The target is a group-specific protein from Flavobacteriaceae, with the sequence: MKPITVNWTINLPNESQIQKMWQELVFDVIDEEFEFINLVKDNVGGDVYFKGFKFHENEIFDWFCSRGRLDEIDFYNNFLLSDKVLKTFNNENNSEKRAFKIDKEPNFDTKDGFVIDGELAALLFHGGAYGSQYKKEPKQIKEKARLFCSQLFYEKYSYDYVRYYTSSTAWNTWFIDFIIDYTYLIVCMETRTIWILAYTDTD

The starting design is a helical minibinder of 84 residues: MSERHRAILAKHADFIKANPFLGELLEGIIEKVEEAAEKAEEEDEEEVEELLEYKVERLIRNVRKKYPPEDVEIFEKVVKEILS

Backbone model:
Amino acid sequence: MKPITVNWTINLPNESQIQKMWQELVFDVIDEEFEFINLVKDNVGGDVYFKGFKFHENEIFDWFCSRGRLDEIDFYNNFLLSDKVLKTFNNENNSEKRAFKIDKEPNFDTKDGFVIDGELAALLFHGGAYGSQYKKEPKQIKEKARLFCSQLFYEKYSYDYVRYYTSSTAWNTWFIDFIIDYTYLIVCMETRTIWILAYTDTD
Amino acid sequence: MSERHRAILAKHADFIKANPFLGELLEGIIEKVEEAAEKAEEEDEEEVEELLEYKVERLIRNVRKKYPPEDVEIFEKVVKEILS
């Protein structure tokens, strides 16, 4: 796995270079099972989506990614609203009724990567009827969320190389769009990897 | 809210008073029906209706997990009236 490093001799890409990046950008879907995700799926009352996306090397993508500046070019909206990402929502749910569509733009809040494991633990702690069982075992929940984050970050211990965004917007028609419509977007800068966890529930 | 939907909620006022959260869900379903009607003016009406039915079915499944069968039976009846 080839880590990204900052190249200080390359200037800020212009609009033409950014458009070329979108035409050439390639990413693979990571469809790996994690114990923590299975616990969330088994213990919350609603529907859960989880996928990873590994981007291939691209000079323009790497320029923004290595500097934590992908948000400046509206990267995450364009990425999430792409057909390839939408198809992963359809395949994940095995829905035969209809394909899911973009409904509105995500409204992401930027958060510190340091709190990811705590917020994922909170999701399991507060989720559904079965999640209330875990209210009596908060240490176990926190340890499982920490282990999951260690698995995602390739055994890196510094969250300085992670960007974290959250949304409560039902940005596609997979979401129920009542009370709970969460998206957790985790960007692993060193590995060109974006993880998406989405959760939708009535209450 | 249309007069038809308002009349449906009024017809079941005793049920809603006894089950306030289910009443909130019924109002939420009515809002989704109104949103679907607006989207059907600009999109494929058949697709919009299928998505609405899918989301309502998911909501009903959650209600079945959380409420007594006798309350669920009435809730599903009222939902059917709203959607018809």

The site on the target consists mostly of loops. It includes a basic stretch from Lys97 to Lys104, a largely hydrophobic one from Thr173 to Phe178, and the acidic Asp47, Asp201 and Asp203. All structures and effects on binding described here are computed, not measured in a laboratory. Each mutant is compared with its parent, the best design so far.

The first mutant changes binder Lys39 to Tyr in helix 2 and Arg58 to Tyr in helix 3. Neither old residue has assignable partners, since the starting design cannot be placed reliably on the target. The pair is predicted to reduce affinity. The placement stays uncertain, so no contact explains the loss.

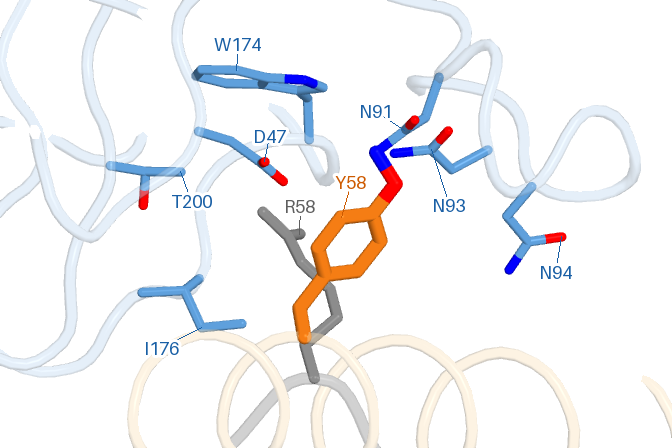
Arg58 to Tyr is shown with target Asp47, Trp174 and Ile176, with the old side chain gray, the new one orange and target residues blue. Here and below, any dashes link polar atoms that lie close in one sampled model; a bond that most other predictions lack is treated as absent in the text.

The next mutant takes Lys55 to Gln and Lys65 to Leu, both in helix 3 of the same unplaced parent. Modelling suggests that these mutations hinder recognition of the target. They remove positive charge, but without a dependable structure the cause remains open.

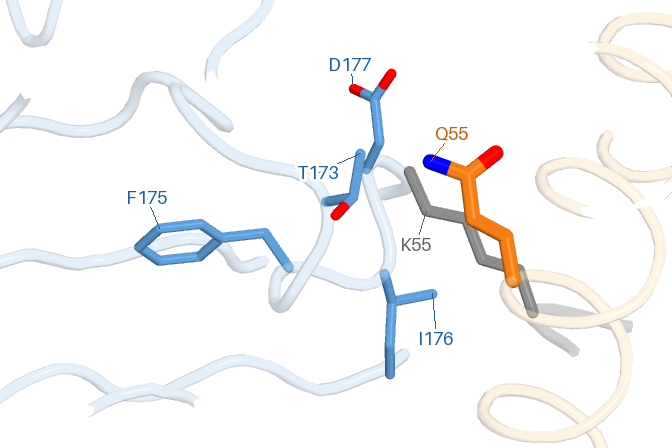
Lys55 to Gln is shown with target Thr173, Ile176 and Asp177.

Again from the starting design, Gly28 to His in helix 2 joins Val56 to Ala and Asn62 to Ser in helix 3. The predicted grip on the target tightens, and this mutant becomes the parent. A defined complex now emerges: His28 rests on target Phe178, Ser62 hydrogen-bonds to target Asp201 and Thr202, and Ala56 has no lasting partner. A ring where glycine offered no side chain plausibly helps, though the three contributions cannot be separated.

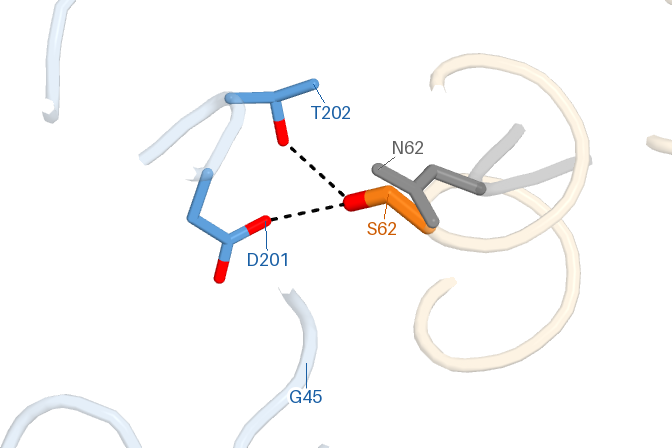
Asn62 to Ser is shown with target Gly45, Asp201 and Thr202.

Ser62 to Asp replaces that hydrogen-bonding serine, while His12 to Tyr in helix 1 and Lys39 to Glu alter residues without stable target contacts. Should these be adopted, the target is expected to be held more weakly. The binder loses its defined placement, perhaps because the new carboxylate at position 62 repels target Asp201.

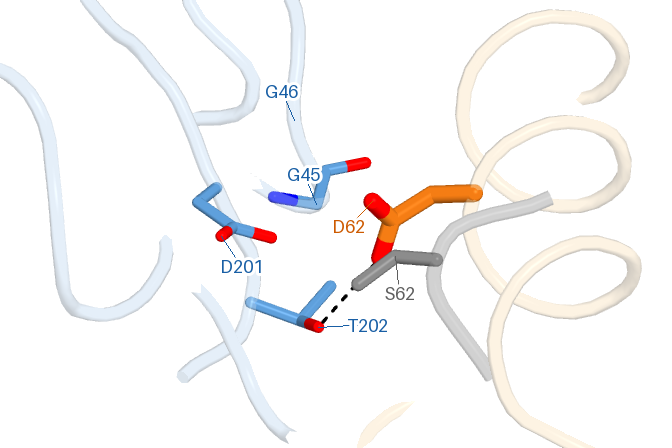
Ser62 to Asp is shown with target Gly45, Asp201 and Thr202.

Tyr54 to Arg and Lys66 to Arg both lie in helix 3. Tyr54 hydrogen-bonds to target Asn93 and lies against Arg98 and Phe100; Lys66 forms salt bridges with target Asp201 and Asp203 and a hydrogen bond with Thr202. Together the mutations yield a looser predicted binder. Arg54 pairs with target Glu96, touches Phe100 and bonds to the Arg98 backbone, while binder Arg66 keeps the salt bridges but loses the hydrogen bond. The new polar contacts apparently fail to repay what the ring or the lysine provided.

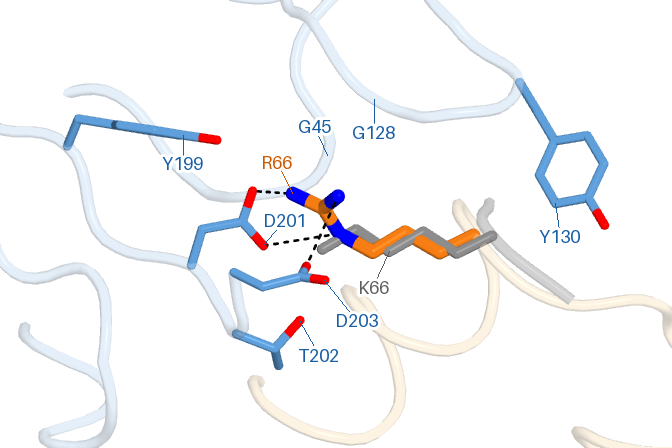
Lys66 to Arg is shown with target Asp201, Thr202 and Asp203.

Another helix 3 mutant combines Leu51 to His, Tyr54 to Leu and Lys65 to Leu. Besides the tyrosine's contacts, this affects Leu51 against target Thr173, and Lys65, which meets target Gly45 and bonds to the Val44 backbone. The combination is computed to be affinity-reducing. No reliable complex remains, and the loss cannot be traced to any one mutation.

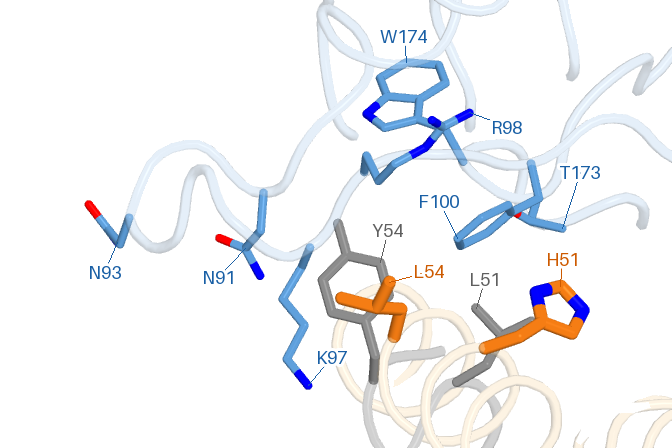
Tyr54 to Leu and Leu51 to His are shown with target Asn93, Arg98, Phe100 and Thr173.

Tyr54 to Phe, made alone, removes the hydroxyl from the residue that bonds to target Asn93. Modelling suggests that it enhances recognition, and it passes into the parent. Phe54 stays against target Phe100. Binder Glu50 now reaches target Lys97, binder Lys55 bonds to the target's Thr173 backbone, and binder Arg58 meets target Ile176, although Leu51 leaves target Thr173. The hydroxyl seems dispensable, and its removal may let helix 3 settle more favorably.

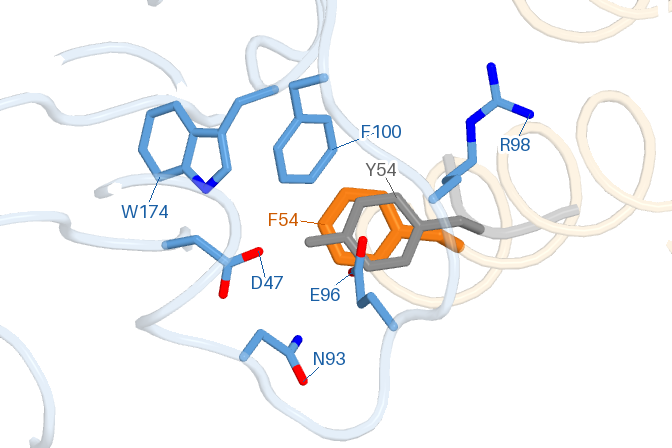
Tyr54 to Phe is shown with target Asn93, Arg98 and Phe100.

His28 to Ser, Glu38 to Val and Phe54 to Asp come next. In the parent, His28 touches target Phe178 and bonds to the Ile176 backbone, Phe54 meets target Phe100, and Glu38 in helix 2 has no regular partner. The modelled grip loosens. Ser28 still reaches target Phe178 and Asp54 lies against target Lys97, but binder Phe21 loses its contact with Phe178. Trading rings for small polar groups probably sacrifices useful packing.

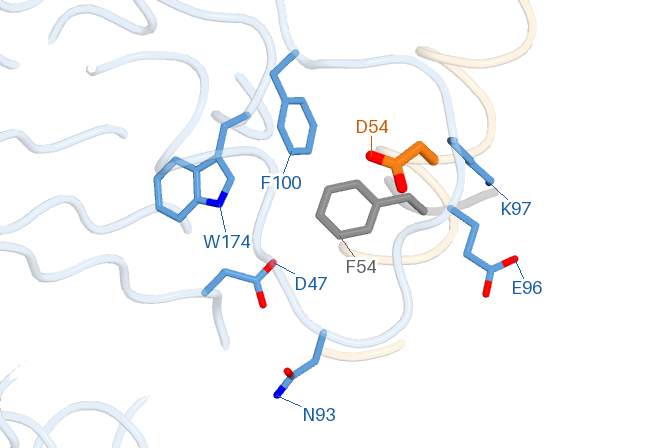
Phe54 to Asp is shown with target Glu96, Lys97 and Phe100.

Glu47 to Ser alters a helix 3 residue that only grazes target Arg98, and Phe54 to Leu replaces the ring beside target Phe100. With both adopted, the target is predicted to be held more tightly, and this mutant becomes the parent. The binder shifts, leaving Ser47 without a stable contact and setting Leu54 against target Arg98, Lys101 and Thr173. Binder His28 now bonds to the backbone of target Asp177. Leucine may suit the aliphatic stems of those basic side chains, though its effect is not isolated. Its earlier setback may therefore reflect the accompanying mutations at positions 51 and 65.

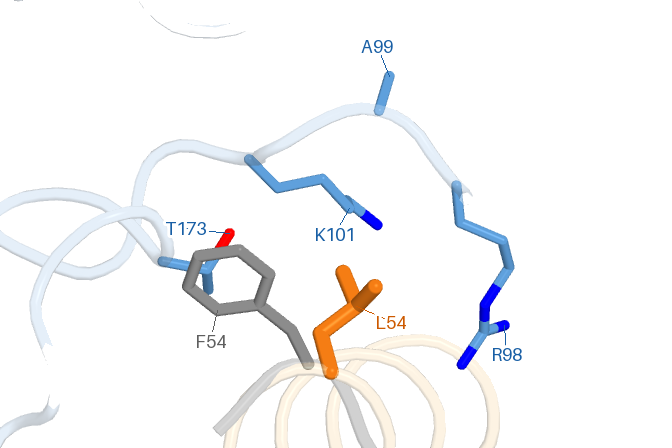
Phe54 to Leu is shown with target Arg98, Lys101 and Thr173, with the old binder laid onto the new pose.

The following mutant carries Phe21 to Asn, Leu51 to Arg and Glu53 to Arg. Phe21, in helix 2, lies against target Phe178, Thr202 and Asp203; Leu51 touches target Asp103; and Glu53 pairs with target Arg98. These mutations yield a far looser predicted binder. Arg51 gains a salt bridge to Asp103, but Asn21 disengages and Arg53 merely brushes Arg98. Lost aromatic packing and a reversed charge likely outweigh the new ion pair.

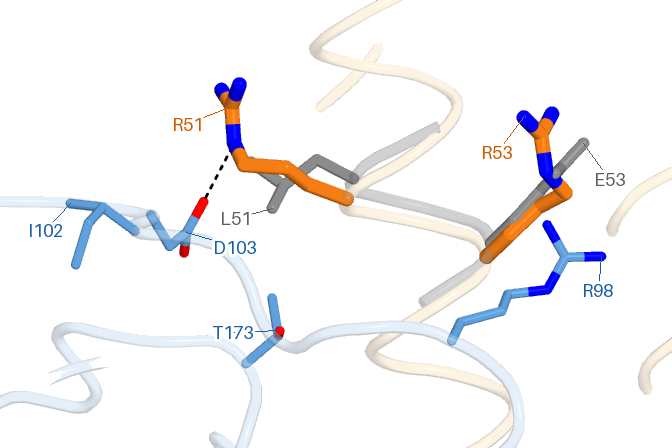
Leu51 to Arg and Glu53 to Arg are shown with target Arg98 and Asp103.

Phe21 to Asn with His28 to Ile replaces both binder rings that touch target Phe178. This is computed to be an affinity-reducing change. The binder moves, and Ile28 contacts target Phe178 and Ile179, but Asn21 again finds no partner and binder Glu50 loses its salt bridge to target Lys101. The new hydrophobic contact seems insufficient compensation.

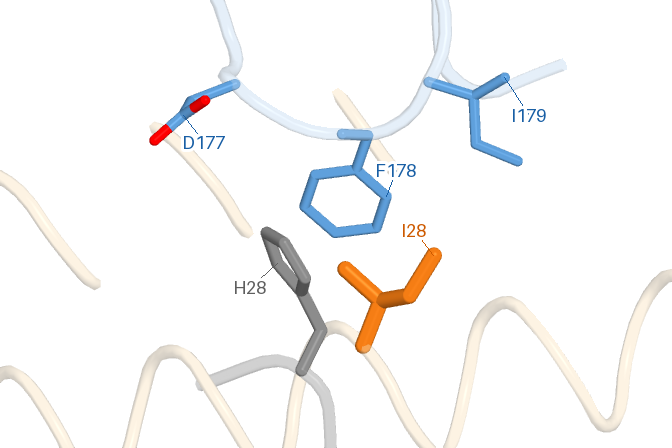
His28 to Ile is shown with target Asp177, Phe178 and Ile179.

Leu59 to Phe enlarges a helix 3 residue in only glancing contact with target Ile176 and Thr202. Modelling suggests that this single mutation severely hinders recognition. The complex is no longer well defined. The ring may crowd the interface or disturb the binder's own helices, but no contacts are available to decide.

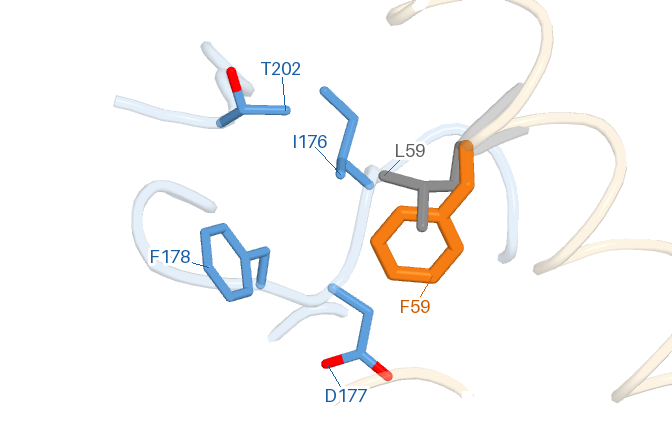
Leu59 to Phe, laid onto the parent's pose, is shown with target Ile176, Phe178 and Thr202.

His28 to Trp, Leu54 to Phe and Lys66 to Arg enlarge the residues facing, respectively, target Phe178, the Arg98 and Lys101 patch, and Asp201 and Asp203. The predicted grip loosens greatly, and the binder has no dependable placement. Added bulk is a possible cause, although phenylalanine at position 54 was accommodated in an earlier parent.

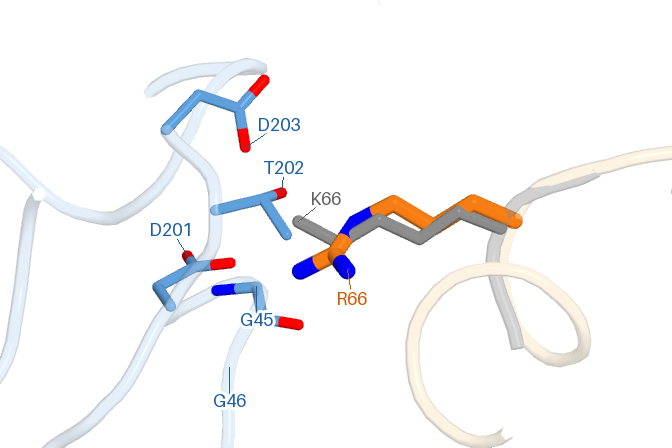
Lys66 to Arg, laid onto the parent's pose, is shown with target Asp201, Thr202 and Asp203.

Phe21 to His and His28 to Ile revisit the rings beside target Phe178, together with Ile74 to Val in helix 4, which lacks a persistent target contact. Should these be adopted, the target is expected to be held much more weakly. In the shifted complex Ile28 again meets target Phe178 and Ile179, while His21 and Val74 stay unengaged and binder Glu50 parts from target Lys101. A smaller, polar ring appears a poor substitute at position 21, though the other mutations may share the blame.

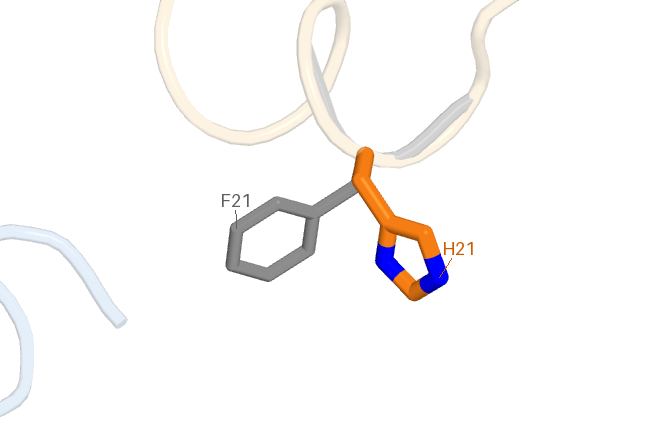
Phe21 to His is shown with the old binder laid onto the new pose, with no target residue near enough to draw.

Leu54 to Gln, alone, puts an amide where leucine lies against target Arg98, Lys101 and Thr173. It yields a looser binder in the prediction. Gln54 keeps target Arg98 and Thr173 and adds a hydrogen bond to the Ala99 backbone, but neither it nor binder Glu50 now nestles against target Lys101. As with the tyrosine hydroxyl, a hydrogen bond here seems worth less than a nonpolar fit.

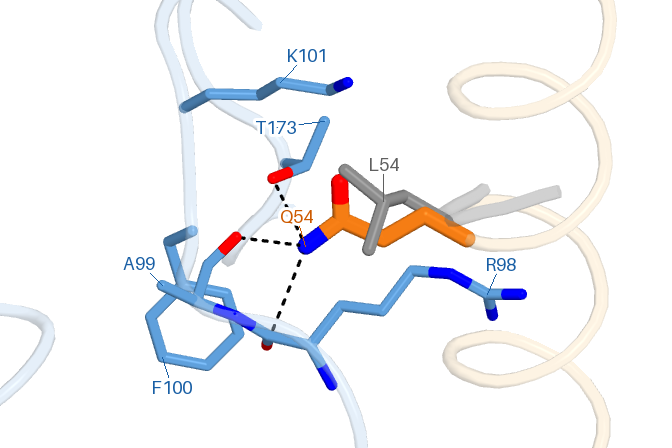
Leu54 to Gln is shown with target Arg98, Ala99, Lys101 and Thr173.

His28 to Phe changes the ring that touches target Phe178 and bonds to the Asp177 backbone, while Glu50 to Gln neutralizes the partner of target Lys101. The pair is predicted to reduce affinity sharply. Phe28 spreads over target Ile176, Asp177 and Phe178 without the hydrogen bond, and Gln50 disengages. The binder shifts, also separating its Glu53 from target Arg98. Broader packing apparently cannot replace these polar links.

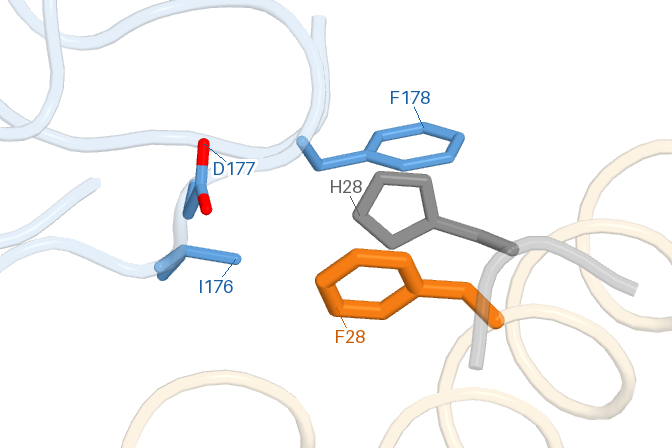
His28 to Phe is shown with target Ile176, Asp177 and Phe178.

The best design overall carries Gly28 to His, Glu47 to Ser, Tyr54 to Leu, Val56 to Ala and Asn62 to Ser. It is predicted to bind far better than the start, through a confidently modelled interface. Its sequence is: MSERHRAILAKHADFIKANPFLGELLEHIIEKVEEAAEKAEEEDEESVEELLELKAERLIRSVRKKYPPEDVEIFEKVVKEILS

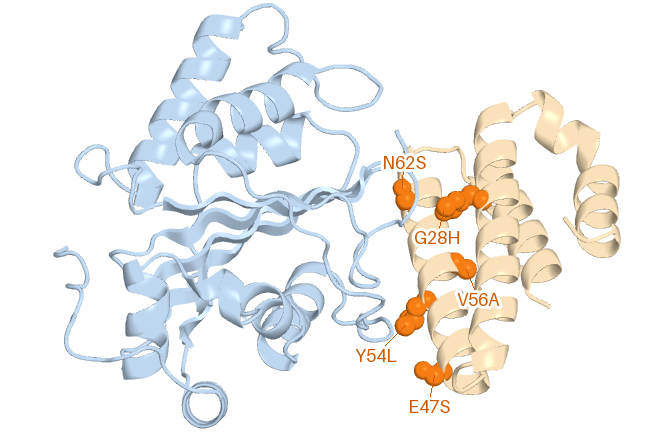
The final complex is shown with the target pale blue, the binder pale orange and side chains that differ from the start as orange spheres.

The predictions favor a binder that engages this target through helices 2 and 3. On helix 2, Phe21, Leu25 and His28 gather around target Phe178, with a hydrophobic ring preferred at position 21 and a compact, hydrogen-bonding ring at 28. On helix 3, position 54 favors a nonpolar side chain, while Arg58 and the small Ser62 lie against target Ile176. Complementary charges surround this packing: binder Glu50 pairs with target Lys101, Glu53 and Glu57 with target Arg98, Lys55 with target Asp103 and Asp177, Arg58 and Lys65 with target Asp47, and Lys66 with target Asp201 and Asp203.

The clearest things to avoid, because single mutations isolate them, are phenylalanine at position 59 and a polar group at 54. Combined mutants also argue, less directly, against replacing Phe21, His28 or Lys66, placing an acid at 62, or removing the acids at 50 and 53.